Researcher: The target is the nucleoid-associated protein H7338_01405 from the Terrabacteria group, possibly just one domain of it: MRNLGGGMGDMGKIMKQAQQMQAKLLEAQNELASVEVQGTSGGGLVKITVTGKHEVKSVTIAKEAVDPEDVETLEDLVLAACRDAISKANAVAQGKMNDATGGMPIPGMDKMF

The starting antibody Fv, numbered sequentially along each chain, is: VH: DVQLQESGPSLVKPSQTLSLTCSVTGDHDDDSYWSWIRKFPGNRLEYMGYVFKTGNPFYNPSLKSRISITRDTSKNQYYLDLNSVTTEDTATYYCANDELDYWGQGTLVTVSA VL: DIVLTQSPATLSVTPGNSVSLSCRASQSINYLLHWYQQKSHESPRLLIKYARQLLSGIPSRFSGSGSGTDFTLSINSVETEDFGMYFCQQNFDLPLTFGGGTKLEIK

Predicted structure:
Amino acid sequence: MRNLGGGMGDMGKIMKQAQQMQAKLLEAQNELASVEVQGTSGGGLVKITVTGKHEVKSVTIAKEAVDPEDVETLEDLVLAACRDAISKANAVAQGKMNDATGGMPIPGMDKMF
Amino acid sequence: DVQLQESGPSLVKPSQTLSLTCSVTGDHDDDSYWSWIRKFPGNRLEYMGYVFKTGNPFYNPSLKSRISITRDTSKNQYYLDLNSVTTEDTATYYCANDELDYWGQGTLVTVSA
Amino acid sequence: DIVLTQSPATLSVTPGNSVSLSCRASQSINYLLHWYQQKSHESPRLLIKYARQLLSGIPSRFSGSGSGTDFTLSINSVETEDFGMYFCQQNFDLPLTFGGGTKLEIK
């Protein structure tokens, strides 16, 4: 048995790096559950708060956005606020996951969100 | 794609009301509201506010007592009124869509006695 | 209001060299920052959404990085068409605010 030049074997080092990346990825995912972003439409006529994991926390609708004779406008406002909230949540999630992996691509990462 | 064009006077006297029109054409069904932004001499940009197709506005608090943003949906036109102007309101005025990815060409308004 | 501070105010560069433009926010805005280019006699043009997402049709020599309070726009191998003003804009809270701009000019 030779122990000259000392260092971890390539297999052991690769496995340790993979475990460290897994831990950073799990930590980033846990942080997403507590981060909140707010999507808005109509300058705040509709506000939707979601987490980085897309859990909806609250919806507020100003009375001024509600017209019984024009429900389609309210539907458009709600849709716009939802899209805004999800876009912001995805942007935060993408950023956090990229930071956790040092920018390395992860197979299936786009499907996690 | 959507096109936006600002129009209105290029010269306004102090204490008067600055009135501008934003005309919107092209494919704009996905846009929920229309914004006004101005650029001062020296390249400082200020977000002024917006108006929804429903007529509900948001105003930057810095302008709240002086600004009015309205619309005429039958003409696809959106209006900016800024009351009691001073020389400090001299700027290039832009209208833009809700995501701020489409801007008009801008119109220079000079406030001078 | 969220203040965005851009530096440097002016950056002189020879075409072919690479540059980095800085934007610092007065509070964390996560990744909710956009970058615009404005050339002489033109309207602002959106280059990058959400700190890092390059819009369709924007050359790949442009890239964005950063999060929280510190953001960078990078241009790899500047071309003559890239000279002009660059603005950052936060989309975290109302009112939307812009940075003071960086002028990119030929050296």
């Amino acid at each position: 048995m030779r122990n000259l030049g000392g260092g971890m074997g390539d297999m052991g080092k690769i496995m340790k790096q993979a475990q460290q990346m897994q831990a950073k990825l799990l930590e980033a995912q846990n942080e997403l559950a507590s981060v909140e972003v707010q999507g808005t439409s109509g300058g705040g006529l509709v506000k939707i708060t979601v987490t980085g994991k897309h859990e909806v926390k609250s919806v507020t609708i100003a009375k001024e956005a509600v017209d019984p004779e024009d429900v389609e406008t309210l539907e458009d406002l709600v849709l716009a606020a939802c899209r805004d909230a999800i876009s912001k949540a995805n942007a935060v999630a993408q950023g956090k996951m990229n930071d956790a992996t040092g920018g390395m691509p992860i197979p299936g990462m786009d499907k996690m969100f | 794609d959507v096109q936006l064009q600002e129009s209105g006077p290029s010269l306004v006297k102090p204490s008067q009301t600055l009135s501008l029109t934003c005309s919107v054409t092209g494919d704009h069904d996905d846009d929920s509201y229309w914004s006004w932004i101005r650029k001062f001499p020296g390249n400082r940009l200020e977000y002024m506010g917006y108006v929804f197709k429903t007529g509900n506005p948001f105003y930057n608090p810095s302008l709240k007592s002086r600004i009015s943003i309205t619309r005429d949906t039958s003409k696809n036109q959106y209006y900016l009124d800024l009351n009691s102007v001073t020389t400090e309101d001299t700027a290039t005025y832009y209208c833009a869509n809700d995501e701020l990815d489409y801007w008009g060409q801008g119109t220079l308004v000079t406030v001078s006695a | 209001d969220i203040v965005l501070t851009q530096s440097p105010a002016t950056l002189s560069v020879t075409p072919g060299n690479s540059v980095s433009l800085s934007c610092r926010a007065s509070q964390s805005i996560n990744y909710l920052l956009h970058w615009y280019q404005q050339k002489s006699h033109e309207s602002p043009r959106l280059l990058i959404k959400y700190a890092r997402q390059l819009l369709s049709g924007i050359p790949s020599r442009f890239s964005g990085s950063g999060s929280g309070t510190d953001f960078t726009l990078s241009i790899n191998s500047v071309e003559t068409e890239d000279f002009g003003m660059y603005f950052c804009q936060q989309n975290f809270d109302l009112p939307l605010t812009f940075g003071g701009g960086t002028k990119l000019e030929i050296k």

Where is the site?

Modeller: It covers the target's helical residues from E72 to D99, plus the G42–G44 loop and nearby strand residues. Binder residues carry VH or VL; the rest are the target's. All structures and binding outcomes here are computed, not measured.

Researcher: Is the VL L94→D mutant predicted to bind better, worse or the same as the start?

Modeller: Better, so it carries forward. In CDR-L3, leucine rests on G43, while aspartate only grazes T40, G43 and G44. These contacts don't explain the gain.

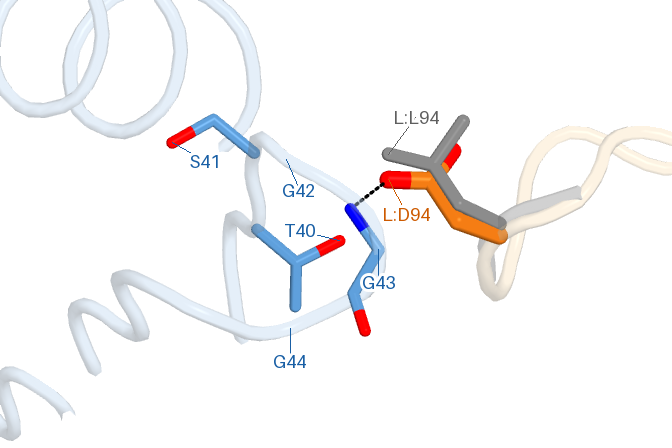
VL L94→D by target T40 and G42–G44, with the old side chain gray, the new orange and the target blue. Here and below, any dashes link polar atoms that lie close in one sampled model; only those that persist from model to model count as bonds in the text.

Researcher: Could VL N91→G cost the best design so far some grip?

Modeller: Yes, the predicted grip loosens greatly, so asparagine stays. Its backbone hydrogen-bonds to K88, and the mutant has no reliable pose. Glycine's flexibility may unsettle CDR-L3.

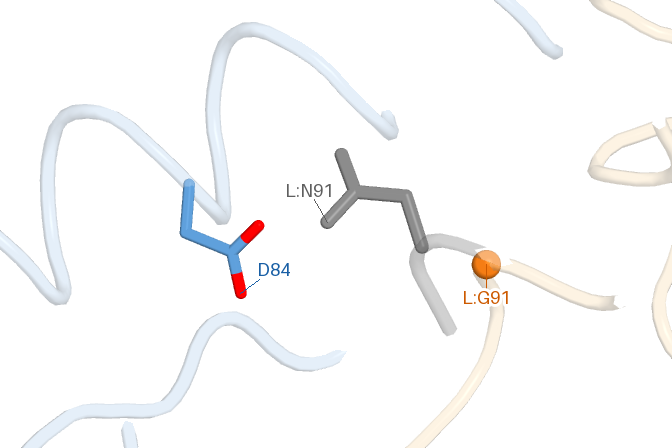
VL N91→G near target D84.

Researcher: Good or bad for binding: VH D30→R with VH F58→M?

Modeller: Bad, in the prediction, and both are dropped. Aspartate in CDR-H1 brushes R83, while arginine finds no stable partner. Methionine in CDR-H2 covers G42 and G43, as phenylalanine does. Like-charge repulsion or losing a flat ring could be responsible.

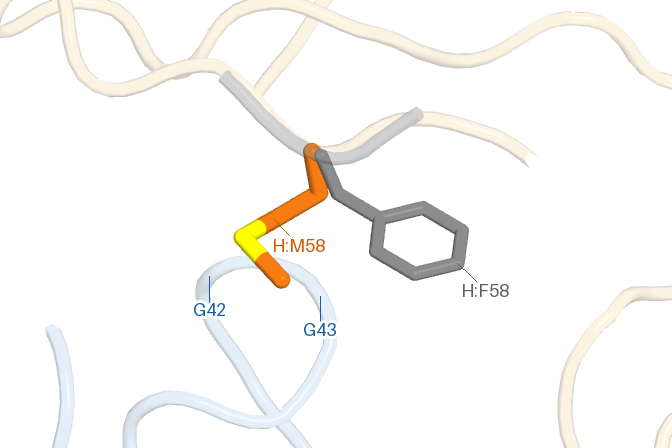
VH F58→M beside target G42 and G43.

Researcher: VL Y31→L: keep or toss?

Modeller: Toss; predicted binding worsens sharply, with no trustworthy pose. This CDR-L1 tyrosine lies across V92, G95 and K96 and hydrogen-bonds to D99. Leucine has neither ring nor hydroxyl, which probably matters.

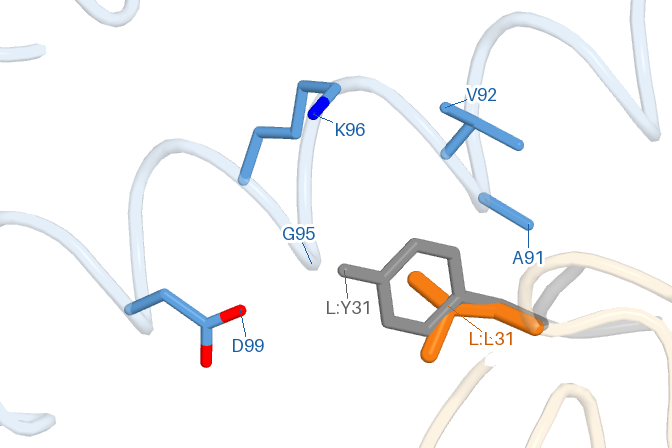
VL Y31→L with target V92, G95, K96 and D99.

Researcher: Does the mutant with VL N30→W and VL D94→Y retain less affinity?

Modeller: Yes, far less is predicted, so neither stays. Asparagine sits against V92 and aspartate skims the glycine loop. With two bulky rings instead, no convincing pose emerges. Either might crowd the interface.

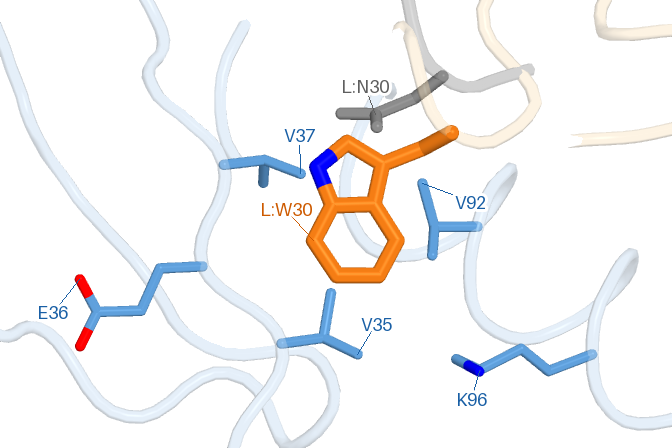
VL N30→W near target V37, V92 and K96.

Researcher: Does VH N56→F with VL F92→E favour binding or disfavour it?

Modeller: The prediction favours it, and both carry forward. In CDR-H2, asparagine reaches only T73, whereas phenylalanine adds the hydrophobic L45 and L77. VH T54 also gains a hydrogen bond to T73. VL 92 only grazes K88, before and after. Burying the ring is a plausible benefit, but neither edit is tested alone.

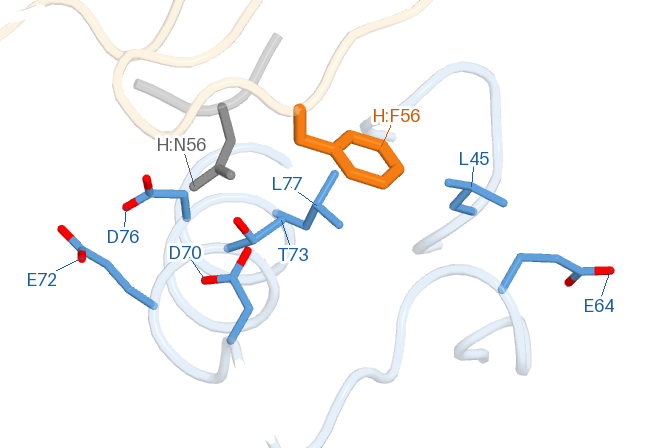
VH N56→F with target L45, T73 and L77.

Researcher: Is VH F52→K better, worse or the same as the best design so far?

Modeller: Much worse, as modelled, so phenylalanine stays. Its ring lies on D76, L77 and A80; lysine hardly reaches D76 and A80. VH T54 loses its E72 and T73 contacts and VH F58 leaves G42, despite a new salt bridge from VH D31 to R83. A charge seems ill suited to this partly hydrophobic patch.

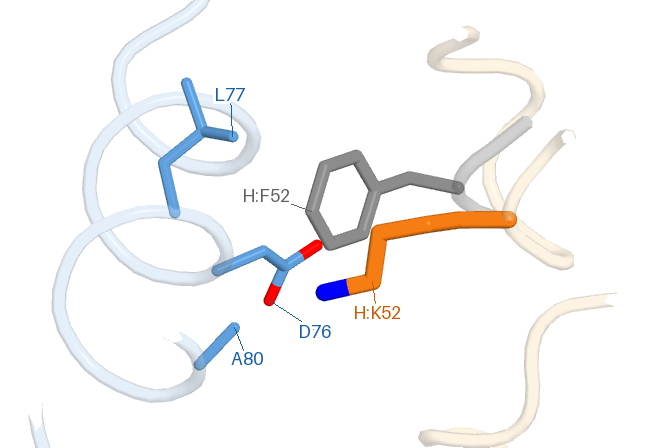
VH F52→K with target D76, L77 and A80.

Researcher: Could VL R52→H loosen the grip?

Modeller: No, the predicted grip tightens, and histidine is kept. CDR-L2 trades a salt bridge with D99 for packing against G95 and N98, while VL Y50 loses touch with S87. A compact ring against the helix may be worth more than an exposed charge pair.

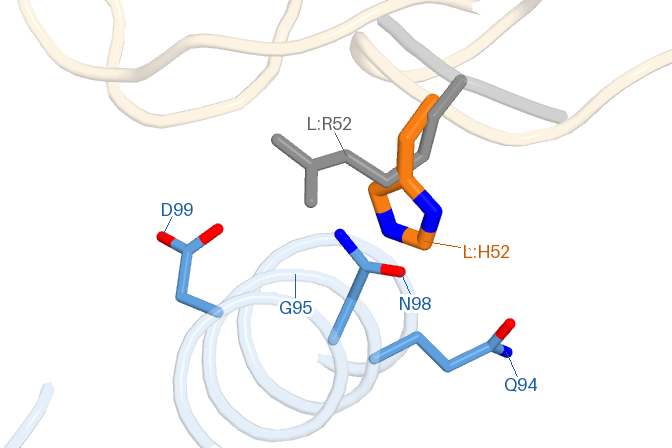
VL R52→H with target G95, N98 and D99.

Researcher: Good or bad: VH Y50→R together with VL Y50→F?

Modeller: Bad for predicted binding, so both tyrosines stay. VH Y50 hydrogen-bonds to the G42 backbone, but arginine merely brushes G43. VL 50 rests on A91 either way. VH F56 picks up G42, but VH F52 loses D76 and L77, and VH T54 loses E72. CDR-H2 may be displaced, though the blame can't be assigned to one edit.

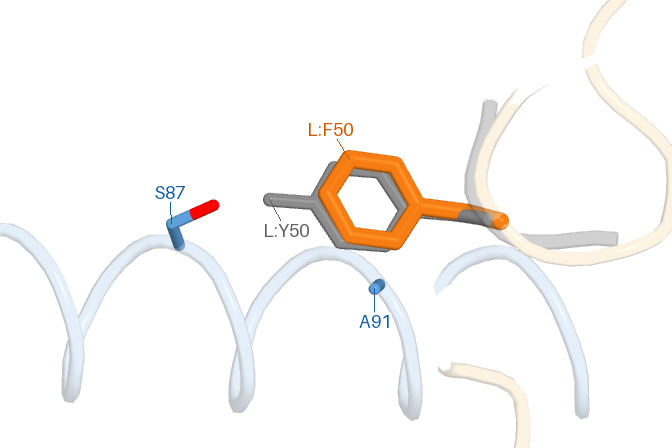
VL Y50→F with target S87 and A91.

Researcher: VH Y50→H alone: keep or toss?

Modeller: Either; predicted binding is about the same, and tyrosine stays. Histidine loses the G42 hydrogen bond and makes no lasting contact. VH T54 gains packing on T73 and loses a hydrogen bond to D76. The bond to G42 appears dispensable.

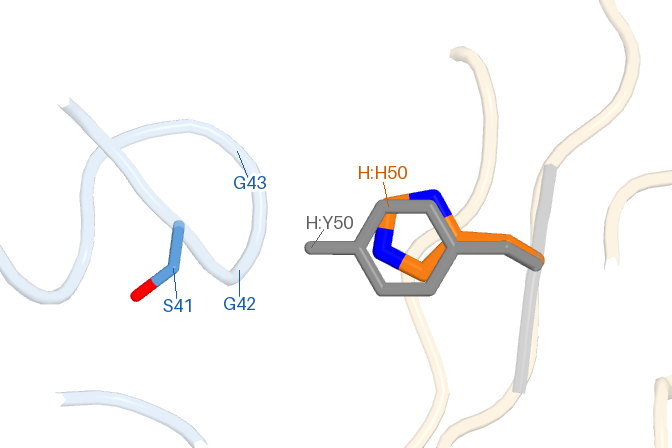
VH Y50→H by target S41, G42 and G43.

Researcher: Does VH F52→L with VL Y31→G retain less affinity?

Modeller: Yes, much less is expected, and both are dropped. Leucine holds D76 and L77 but misses A80. Glycine gives up all of tyrosine's contacts, and VL N30 leaves V92. A salt bridge from VH D29 to R83 and packing of VH K53 on D76 don't compensate. Either lost ring could account for it.

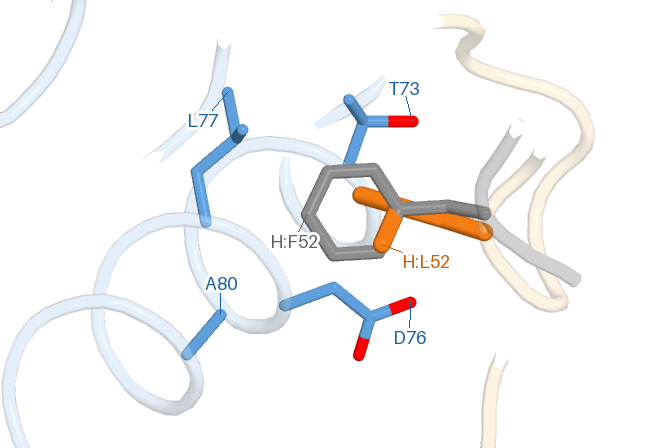
VH F52→L with target D76, L77 and A80.

Researcher: Does VH D30→N with VH Y50→W favour binding or disfavour it?

Modeller: The prediction disfavours it, so neither is kept. VH 30 still grazes R83, now without its charge. Tryptophan leans on G42 instead of hydrogen-bonding to it. Since histidine loses that bond harmlessly, added bulk or the missing charge seems a likelier cause.

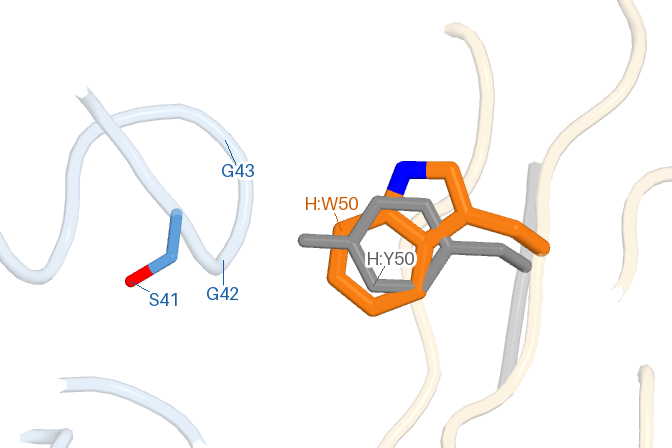
VH Y50→W by target S41, G42 and G43.

Researcher: Is VL Y31→W better, worse or the same?

Modeller: Worse, as computed, so tyrosine stays. Tryptophan still covers V92, G95 and K96 but loses D99, and VL N30 slips off V92. The drop is smaller than with leucine, suggesting that a ring does part of the job and the hydroxyl adds to it.

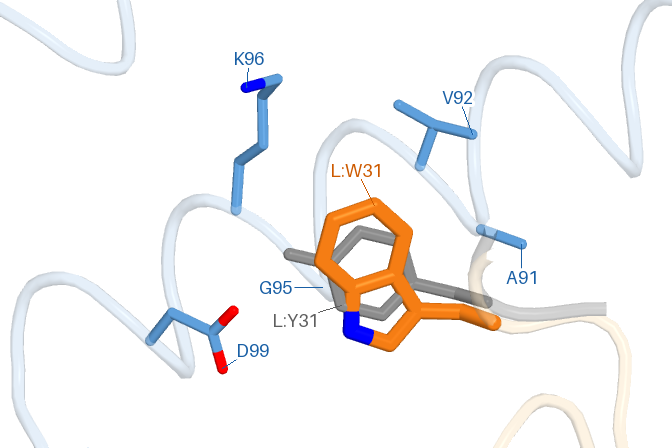
VL Y31→W with target V92, G95, K96 and D99.

Researcher: Could VL L32→F cost some grip?

Modeller: No, the modelled grip tightens, and the edit carries forward. In CDR-L1, leucine touches only K88, while phenylalanine extends to A91 and V92, probably covering more nonpolar surface. VL Y50 regains S87, and VL H52 hydrogen-bonds to the G95 backbone. VL N30 leaves V92, and VL Y31 keeps only its hydrogen bond at D99.

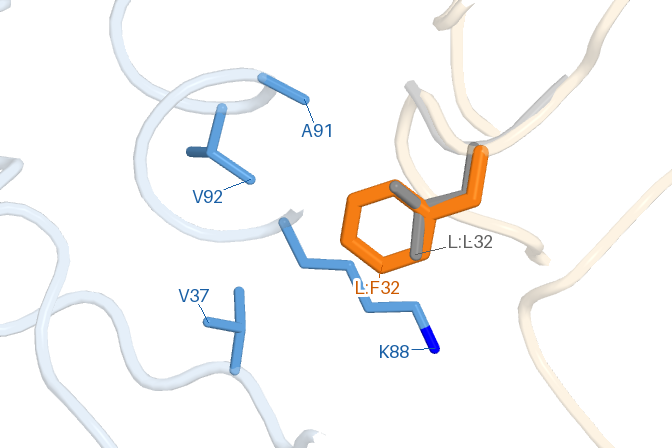
VL L32→F with target K88, A91 and V92.

Researcher: Good or bad: VL Q53→H?

Modeller: Neither, in the prediction, so glutamine stays. It hydrogen-bonds to Q94 from CDR-L2, whereas histidine makes only glancing contact. That bond seems to add little.

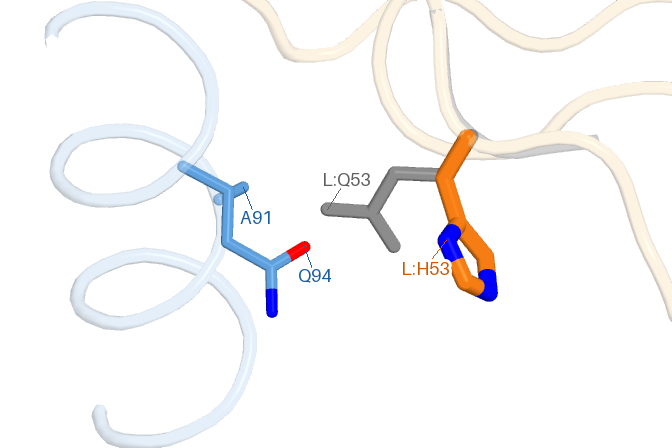
VL Q53→H with target A91 and Q94.

Researcher: VL E92→D: keep or toss?

Modeller: Either; predicted binding hardly changes, and glutamate stays. Both acids just skim K88, so their length seems unimportant.

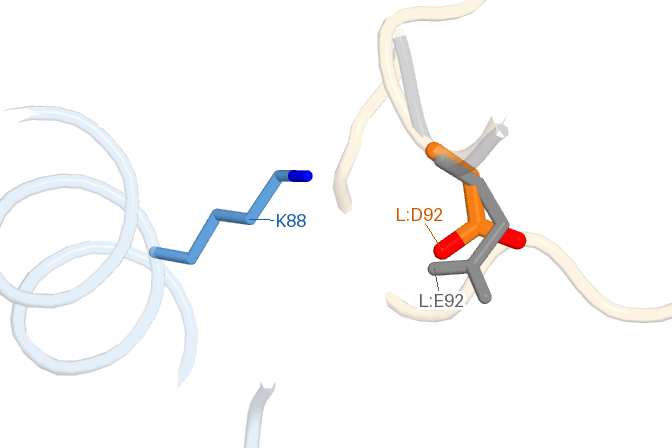
VL E92→D beside target K88.

Researcher: Which design is best overall?

Modeller: The one combining VH N56→F with VL L32→F, VL R52→H, VL F92→E and VL L94→D. It has a confidently modelled interface and is predicted to bind far better than the start: VH: DVQLQESGPSLVKPSQTLSLTCSVTGDHDDDSYWSWIRKFPGNRLEYMGYVFKTGFPFYNPSLKSRISITRDTSKNQYYLDLNSVTTEDTATYYCANDELDYWGQGTLVTVSA VL: DIVLTQSPATLSVTPGNSVSLSCRASQSINYFLHWYQQKSHESPRLLIKYAHQLLSGIPSRFSGSGSGTDFTLSINSVETEDFGMYFCQQNEDDPLTFGGGTKLEIK

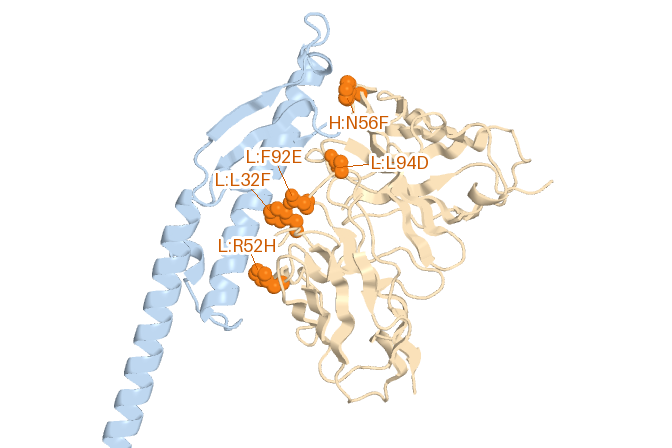
The final complex, with the target pale blue, the binder pale orange and the changed side chains as orange spheres.

Researcher: What does this target want from a binder?

Modeller: The predictions favour rings laid against its helices. VH F52 covers D76, L77 and A80, and VH F56, introduced in a paired edit, covers L45, T73 and L77. VL F32 spans K88, A91 and V92, while VL H52 packs and hydrogen-bonds around Q94 and G95. VL 31 does best with tyrosine, which combines packing with a hydrogen bond to D99.

They also favour keeping asparagine at VL 91, whose backbone bonds to K88, and aspartate over leucine at VL 94. There is some latitude in the modelled results for histidine at VH 50 or VL 53, and for either acid at VL 92.

They weigh against lysine at VH 52, glycine at VL 91, replacing VL Y31 and, less certainly, adding bulk at VH 50, VL 30 or VL 94. A new salt bridge alone is no sign of stronger predicted binding.